Editing an antibody against ThiS

A phenylalanine just before the glycine-rich tail of ThiS, a thiamine biosynthesis protein from the PVC group of bacteria, offered the only aromatic ring at the site this antibody Fv covered. All structures and binding changes here were predicted by a model, not measured.

Target sequence: MKVILNGEPLDLALNVTVNDVLEKIGAANKTVATVVNEELVRSNDRANRRLQEGDRIEILNFAGGG

Starting antibody: VH: QVQLQQSGPGLVKPSQTLSLTCAISGDSISTSGTIWNWIRQSPSRGLEWLGRILLPPEELNDYALSVKSRITINPDTSKNQFSLQLNSVTPEDTAVYYCARGTVKRNTAFDIWGQGTLVTVSS VL: DIQMTQSPSSLSASVGDRVTITCRASQTVTSYLAWYQQKPGKAPKLLIYAASTLQSGVPSRFSGSGSGTDFTLTISSLQPEDFATYYCQQYFTGGTFGQGTKVEIK

A model of the two together, with the target as the first chain:
Amino acid sequence: MKVILNGEPLDLALNVTVNDVLEKIGAANKTVATVVNEELVRSNDRANRRLQEGDRIEILNFAGGG
Amino acid sequence: QVQLQQSGPGLVKPSQTLSLTCAISGDSISTSGTIWNWIRQSPSRGLEWLGRILLPPEELNDYALSVKSRITINPDTSKNQFSLQLNSVTPEDTAVYYCARGTVKRNTAFDIWGQGTLVTVSS
Amino acid sequence: DIQMTQSPSSLSASVGDRVTITCRASQTVTSYLAWYQQKPGKAPKLLIYAASTLQSGVPSRFSGSGSGTDFTLTISSLQPEDFATYYCQQYFTGGTFGQGTKVEIK
């Protein structure tokens, strides 16, 4: 299945979750906000949010100050 | 309609802390997918993004490298406000300071801005 | 750190002219680019986000194009209210603004 990640096309397996994408790109341990189709996906929901063909995913890095 | 109203002193002495507040009306600081930013503008450096916060439940922040050691942005959800503190200021921190809203629906671009506050850092 | 370079720094134009402003990023920002209009004494106003998406309430004579490193703001027929300074901003990483382009009446 094809999705758009941070403005770039990405091929994914079926039944992939937001958490799976974070692991694939090496961001699983980073402080991030996750957005799917212009809606925030809370960290507690990432394991249950499955992606679909054409989904737009944005990973916003929050380097932190605290 | 959403409005951002800034307040705080316009004159700060070198080595002191610059403190500004942005009050939000017509929206909640806690609205999901909303990110609250501070930006400044000076003749020498132009427009300069300083940092942002994303509120709850995530409670995340992100600061520009140039100010990261001196800056804090704090929410006050009970007052529907957020603040900027910039420590150890010098005359190079003289600028017009803006707060701004970004939303994930607008790809986090800044769609609503405060009116601006000129802060002069001088003895 | 991503540098944003606008061209030109200023221009003079007449009402009705087609105006083109360019913005170049030092490295790819994909489509994470916005355009703002600023008039003296006022805060910037969002015109375009995601490189080409027109903000609600902005006249259709404004358009944006480009991706990666090269971006263009176009005003198809300049109106009297369009004399202002225009800024691009990348928000792919951090948030870097161009130095601005001042559009003046000829």

Numbering runs sequentially along each chain. Antibody residues carry VH or VL, and all others belong to ThiS. Initially, VH Arg52, VH Leu54, VH Leu60 and VH Asp62 surrounded that phenylalanine, Phe62.

Next to the starting design, the first candidate, VH Val104→Thr + VL Tyr32→His, was predicted to bind better. Threonine, shaped like valine but bearing a hydroxyl, stayed against Val35 and added a hydrogen bond to the Glu38 backbone. Histidine hydrogen-bonded to ThiS Glu58, where tyrosine had only rested. Either could have helped, and both were kept.

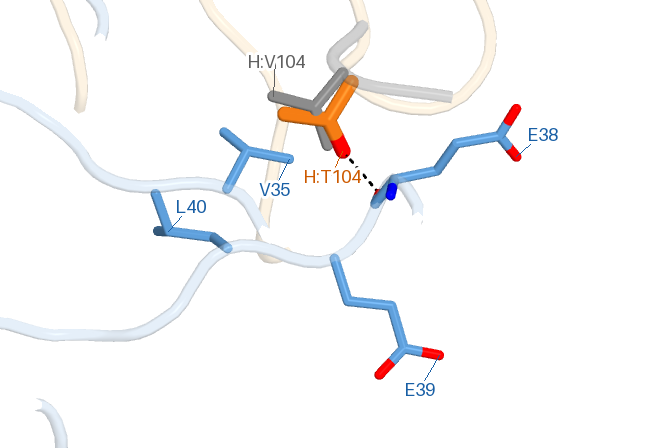
VH Val104→Thr, old side chain gray and new orange, with ThiS Val35 and Glu38 in blue. Dashes in these pictures mark polar contacts in a single prediction; the discussion ignores those that don't recur across predictions.

Once VH Arg52→Thr was introduced, the modelled interaction weakened greatly. Arginine had lain against Phe62 and hydrogen-bonded to the backbone of ThiS Asn61. Threonine, apparently too short, lost the bond and only grazed the ring.

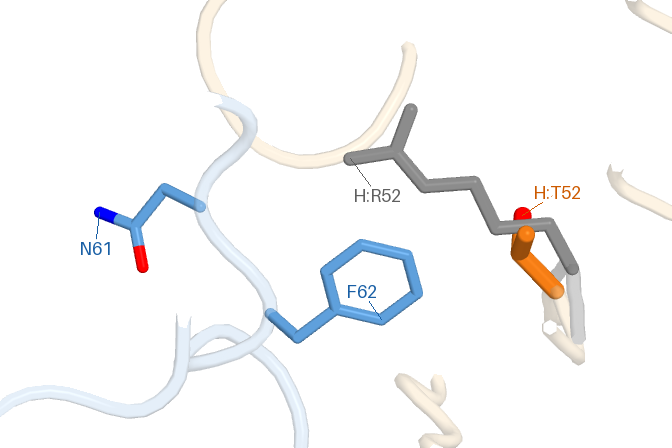
VH Arg52→Thr beside ThiS Asn61 and Phe62.

With VH Asn61→Tyr made, the predicted interaction was strengthened. Asparagine had hardly reached the target, whereas tyrosine lay along Ala63, Gly64 and Gly65, making backbone-to-backbone hydrogen bonds with Ala63 and Gly64. Glycines leave the main chain exposed, which plausibly suited a flat ring. The edit was carried forward.

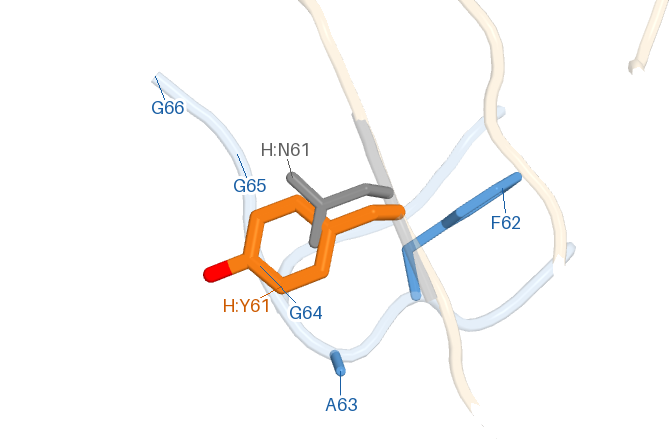
VH Asn61→Tyr beside the ThiS tail, Phe62 to Gly66.

Adding VH Leu54→Phe + VH Tyr61→Asp was expected to make binding much weaker. The new phenylalanine reached Ala33 and Leu40 as well as Phe62, but aspartate gave up tyrosine's hold on the tail, and the antibody shifted. That loss may have outweighed the added packing.

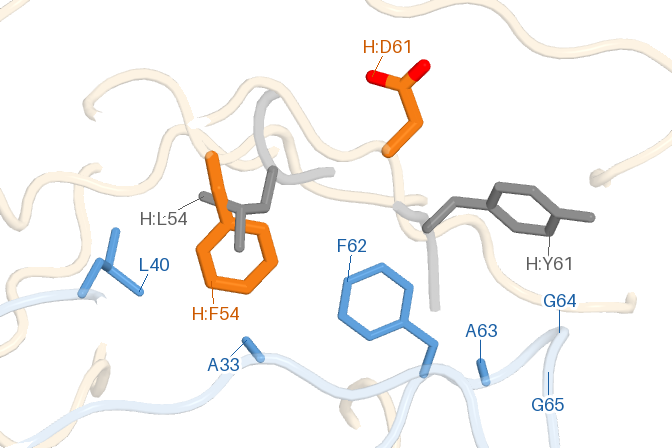
VH Leu54→Phe + VH Tyr61→Asp with ThiS Ala33, Leu40 and Phe62 to Gly65.

For VH Thr104→Ser, expected binding was weaker than that of the best design so far. Serine preserved both the Val35 contact and the bond to the Glu38 backbone, so the contacts offered little explanation. Threonine's extra methyl may have filled the space better.

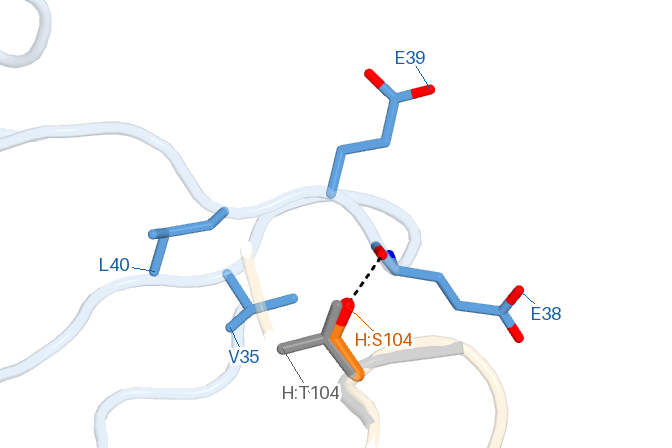
VH Thr104→Ser near ThiS Val35 and Glu38.

Next to the best design so far, VH Ser32→Phe + VH Lys105→Phe was predicted to bind far worse. VH Phe32 gained contact with Leu40 and Arg42, but replacing the lysine removed a salt bridge to Glu39. An uncharged ring was probably a poor partner for that acidic patch.

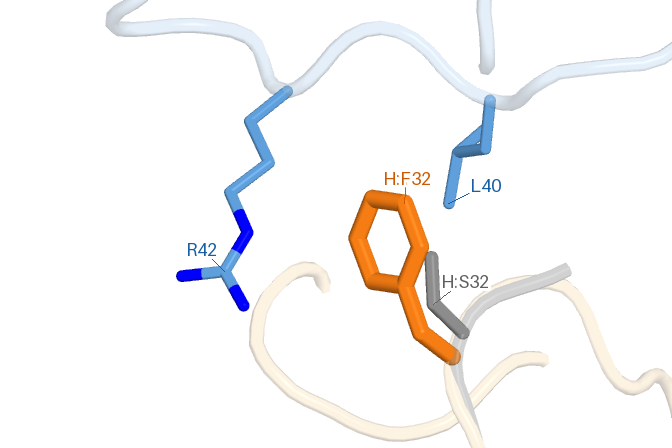
VH Ser32→Phe near ThiS Leu40 and Arg42.

Once VH Pro56→Tyr + VH Tyr61→Leu + VH Lys105→His + VH Asn107→His was introduced, the computed interaction weakened sharply. VH His107 gained a hydrogen bond to ThiS Glu58, while VH Tyr56 merely brushed Leu40. The backbone bonds to Ala63 and Gly64 and the Glu39 salt bridge disappeared, likely the greater cost.

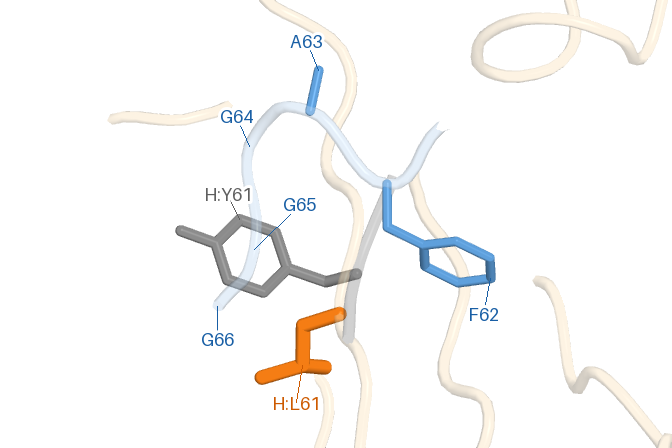
VH Tyr61→Leu alongside ThiS Phe62 to Gly66.

With VH Leu60→Ile + VH Thr104→Val made, the predicted interaction was severely undermined. Isoleucine kept Phe62 but traded Ala33 and Gly65 for Thr31, and valine lacked the hydroxyl for bonding to Glu38. The antibody moved, and VH Tyr61 lost Ala63. Even these conservative swaps had effects beyond their own positions.

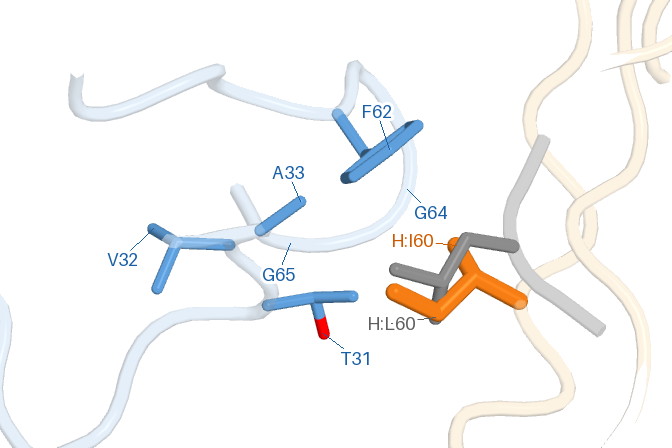
VH Leu60→Ile among ThiS Thr31, Ala33, Phe62 and Gly65.

Adding VH Ile35→Trp + VH Arg52→Gly + VH Glu58→Asn + VH Glu59→Ser was expected to weaken binding greatly. This candidate could not be placed reliably, leaving its contacts unknown. Removing the arginine was a plausible cause, given the earlier threonine result there.

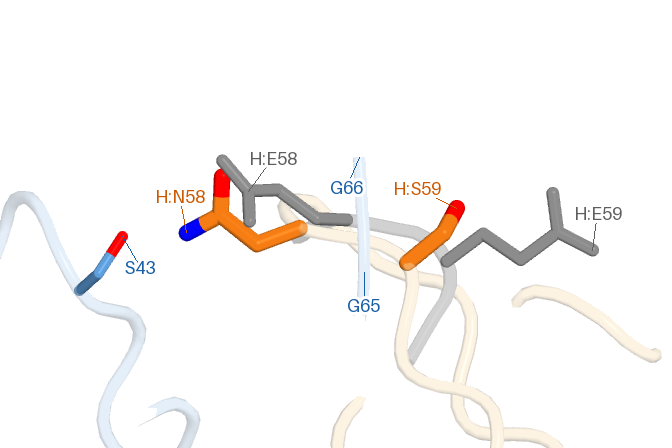
VH Glu58→Asn + VH Glu59→Ser, overlaid on the earlier design's pose, near ThiS Ser43, Gly65 and Gly66.

For VH Arg52→Leu, expected binding fell far below that of the best design so far. Leucine still pressed against Phe62 but could not bond to the ThiS Asn61 backbone. Threonine had lost the same bond, suggesting that this position needed arginine's long reach and polar tip.

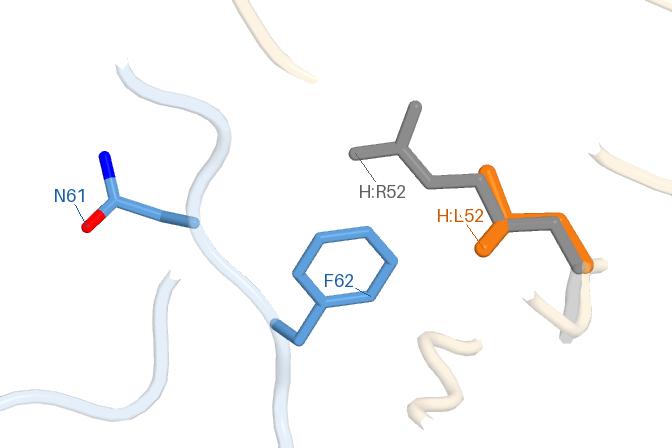
VH Arg52→Leu beside ThiS Asn61 and Phe62.

Compared with the best design so far, VH Glu58→Asn + VH Tyr61→Asn + VH Lys105→Ala + VL His32→Tyr was predicted to bind far worse. No trustworthy arrangement emerged. The replaced residues had engaged the tail, Glu39 and ThiS Glu58, so several anchors may have gone together.

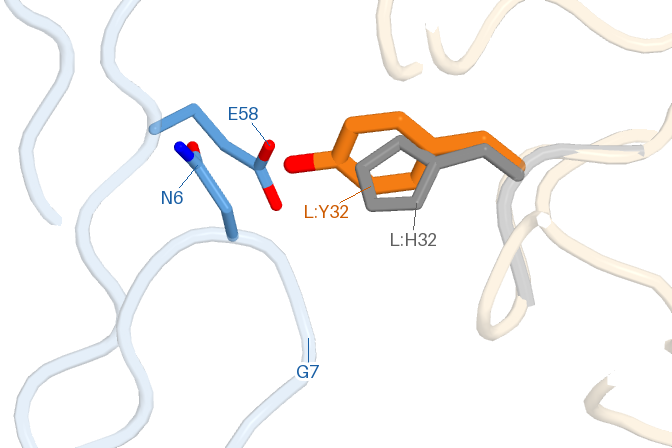
VL His32→Tyr, overlaid on the earlier design's pose, near ThiS Asn6, Gly7 and Glu58.

Once VH Ser32→Leu + VH Ile35→Leu + VH Leu60→Phe + VL Phe92→Tyr was introduced, the modelled interaction weakened. The new leucines met Leu40 and ThiS Leu60, and VL Tyr92 formed backbone bonds with Gly64 and Gly65. However, the antibody shifted, and VH positions 52, 54 and 60 all lost their packing against Phe62, perhaps outweighing those gains.

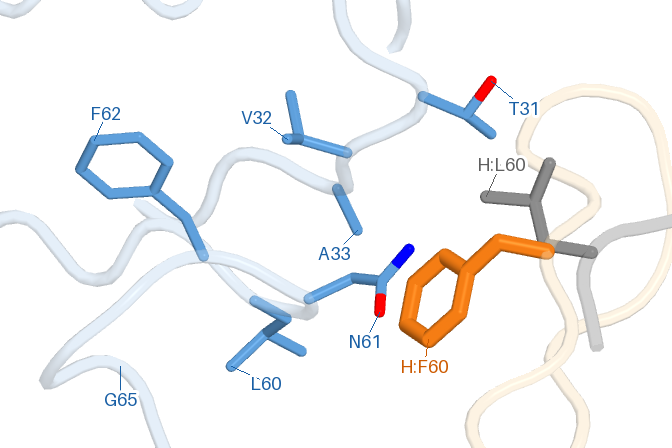
VH Leu60→Phe among ThiS Val32, Ala33, Leu60, Asn61 and Phe62.

With VH Ser32→Gly + VH Pro57→Leu + VH Leu60→Phe + VL His32→Gln made, the predicted interaction was badly undermined. VH Leu57 lost proline's contact with Arg42, and glutamine lost histidine's bond to ThiS Glu58. VH Phe60 retained Phe62 this time, but the antibody again moved, possibly to accommodate the larger side chain.

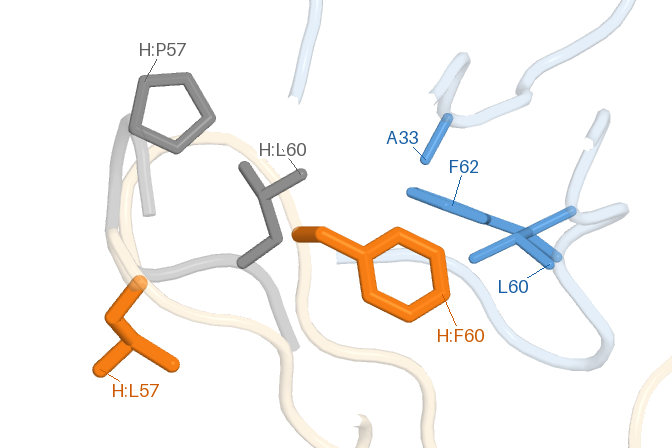
VH Leu60→Phe + VH Pro57→Leu, with the old binder overlaid on the new pose, near ThiS Ala33, Leu60 and Phe62.

Adding VH Ser32→Ala + VH Pro56→Asp + VL Thr93→Asn + VL Gly95→Ser was expected to make binding tighter. Where proline had scarcely met the target, aspartate formed salt bridges with Arg42 and Arg46 and a hydrogen bond to the Ser43 backbone. The alanine only skimmed ThiS, and neither VL position made lasting contact. Charge pairing was the likeliest explanation, although no candidate isolated it. All four edits were kept.

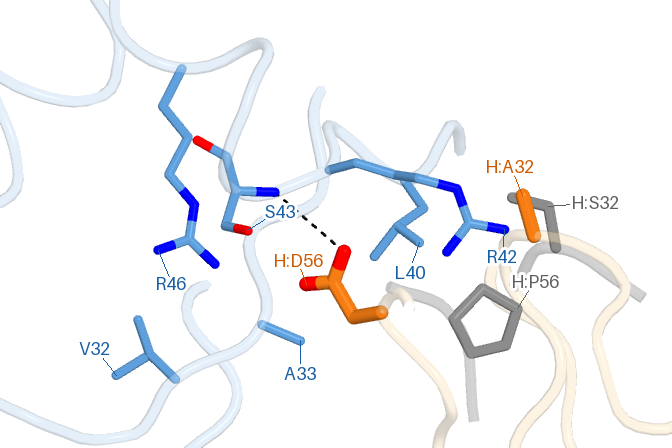
VH Pro56→Asp + VH Ser32→Ala near ThiS Leu40, Arg42, Ser43 and Arg46.

For VH Ala32→Gly + VL His32→Phe, expected binding was weaker than that of the best design so far. Glycine, like alanine, hardly reached ThiS. Phenylalanine still touched ThiS Glu58 but lost the hydrogen bond and the Asn6 contact, consistent with a preference for histidine's polar ring.

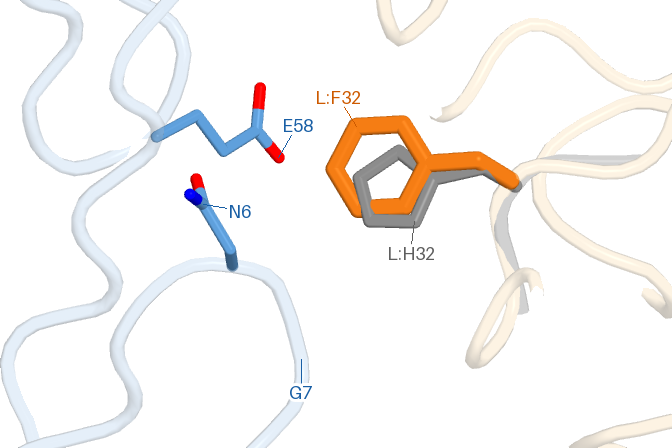
VL His32→Phe beside ThiS Asn6, Gly7 and Glu58.

The best design overall combined VH Ser32→Ala + VH Pro56→Asp + VH Asn61→Tyr + VH Val104→Thr + VL Tyr32→His + VL Thr93→Asn + VL Gly95→Ser. It was predicted to bind far better than the start, with a confidently modelled interface.

Final antibody: VH: QVQLQQSGPGLVKPSQTLSLTCAISGDSISTAGTIWNWIRQSPSRGLEWLGRILLDPEELYDYALSVKSRITINPDTSKNQFSLQLNSVTPEDTAVYYCARGTTKRNTAFDIWGQGTLVTVSS VL: DIQMTQSPSSLSASVGDRVTITCRASQTVTSHLAWYQQKPGKAPKLLIYAASTLQSGVPSRFSGSGSGTDFTLTISSLQPEDFATYYCQQYFNGSTFGQGTKVEIK

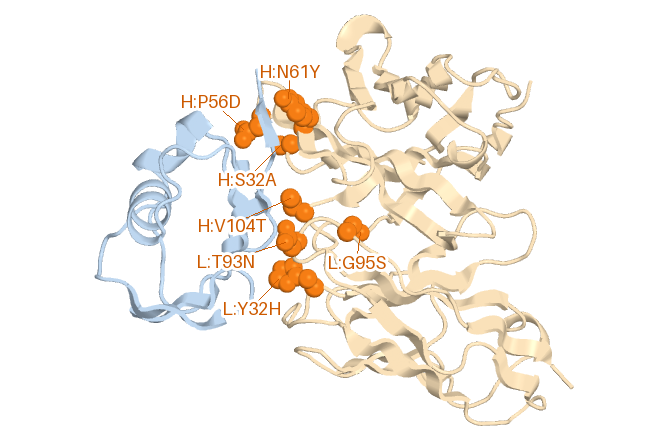
The final complex, with ThiS pale blue, the antibody pale orange and side chains that differ from the start as orange spheres.

The predictions favored a binder that enclosed Phe62 with VH Arg52, VH Leu54 and VH Leu60, bonded that arginine to the neighboring target backbone, and laid VH Tyr61 along the tail. Around this core, they favored an acid at VH 56 facing Arg42 and Arg46, lysine at VH 105 facing Glu39, threonine at VH 104 for Val35 and the Glu38 backbone, and histidine at VL 32 for ThiS Glu58. Single edits supported VH Arg52, VH Tyr61 and VH Thr104, while the rest was inferred from combinations. The predictions argued against shortening VH Arg52, removing the VH Tyr61 ring, reshaping VH Leu60, or trading hydrogen bonds and salt bridges for hydrophobic bulk.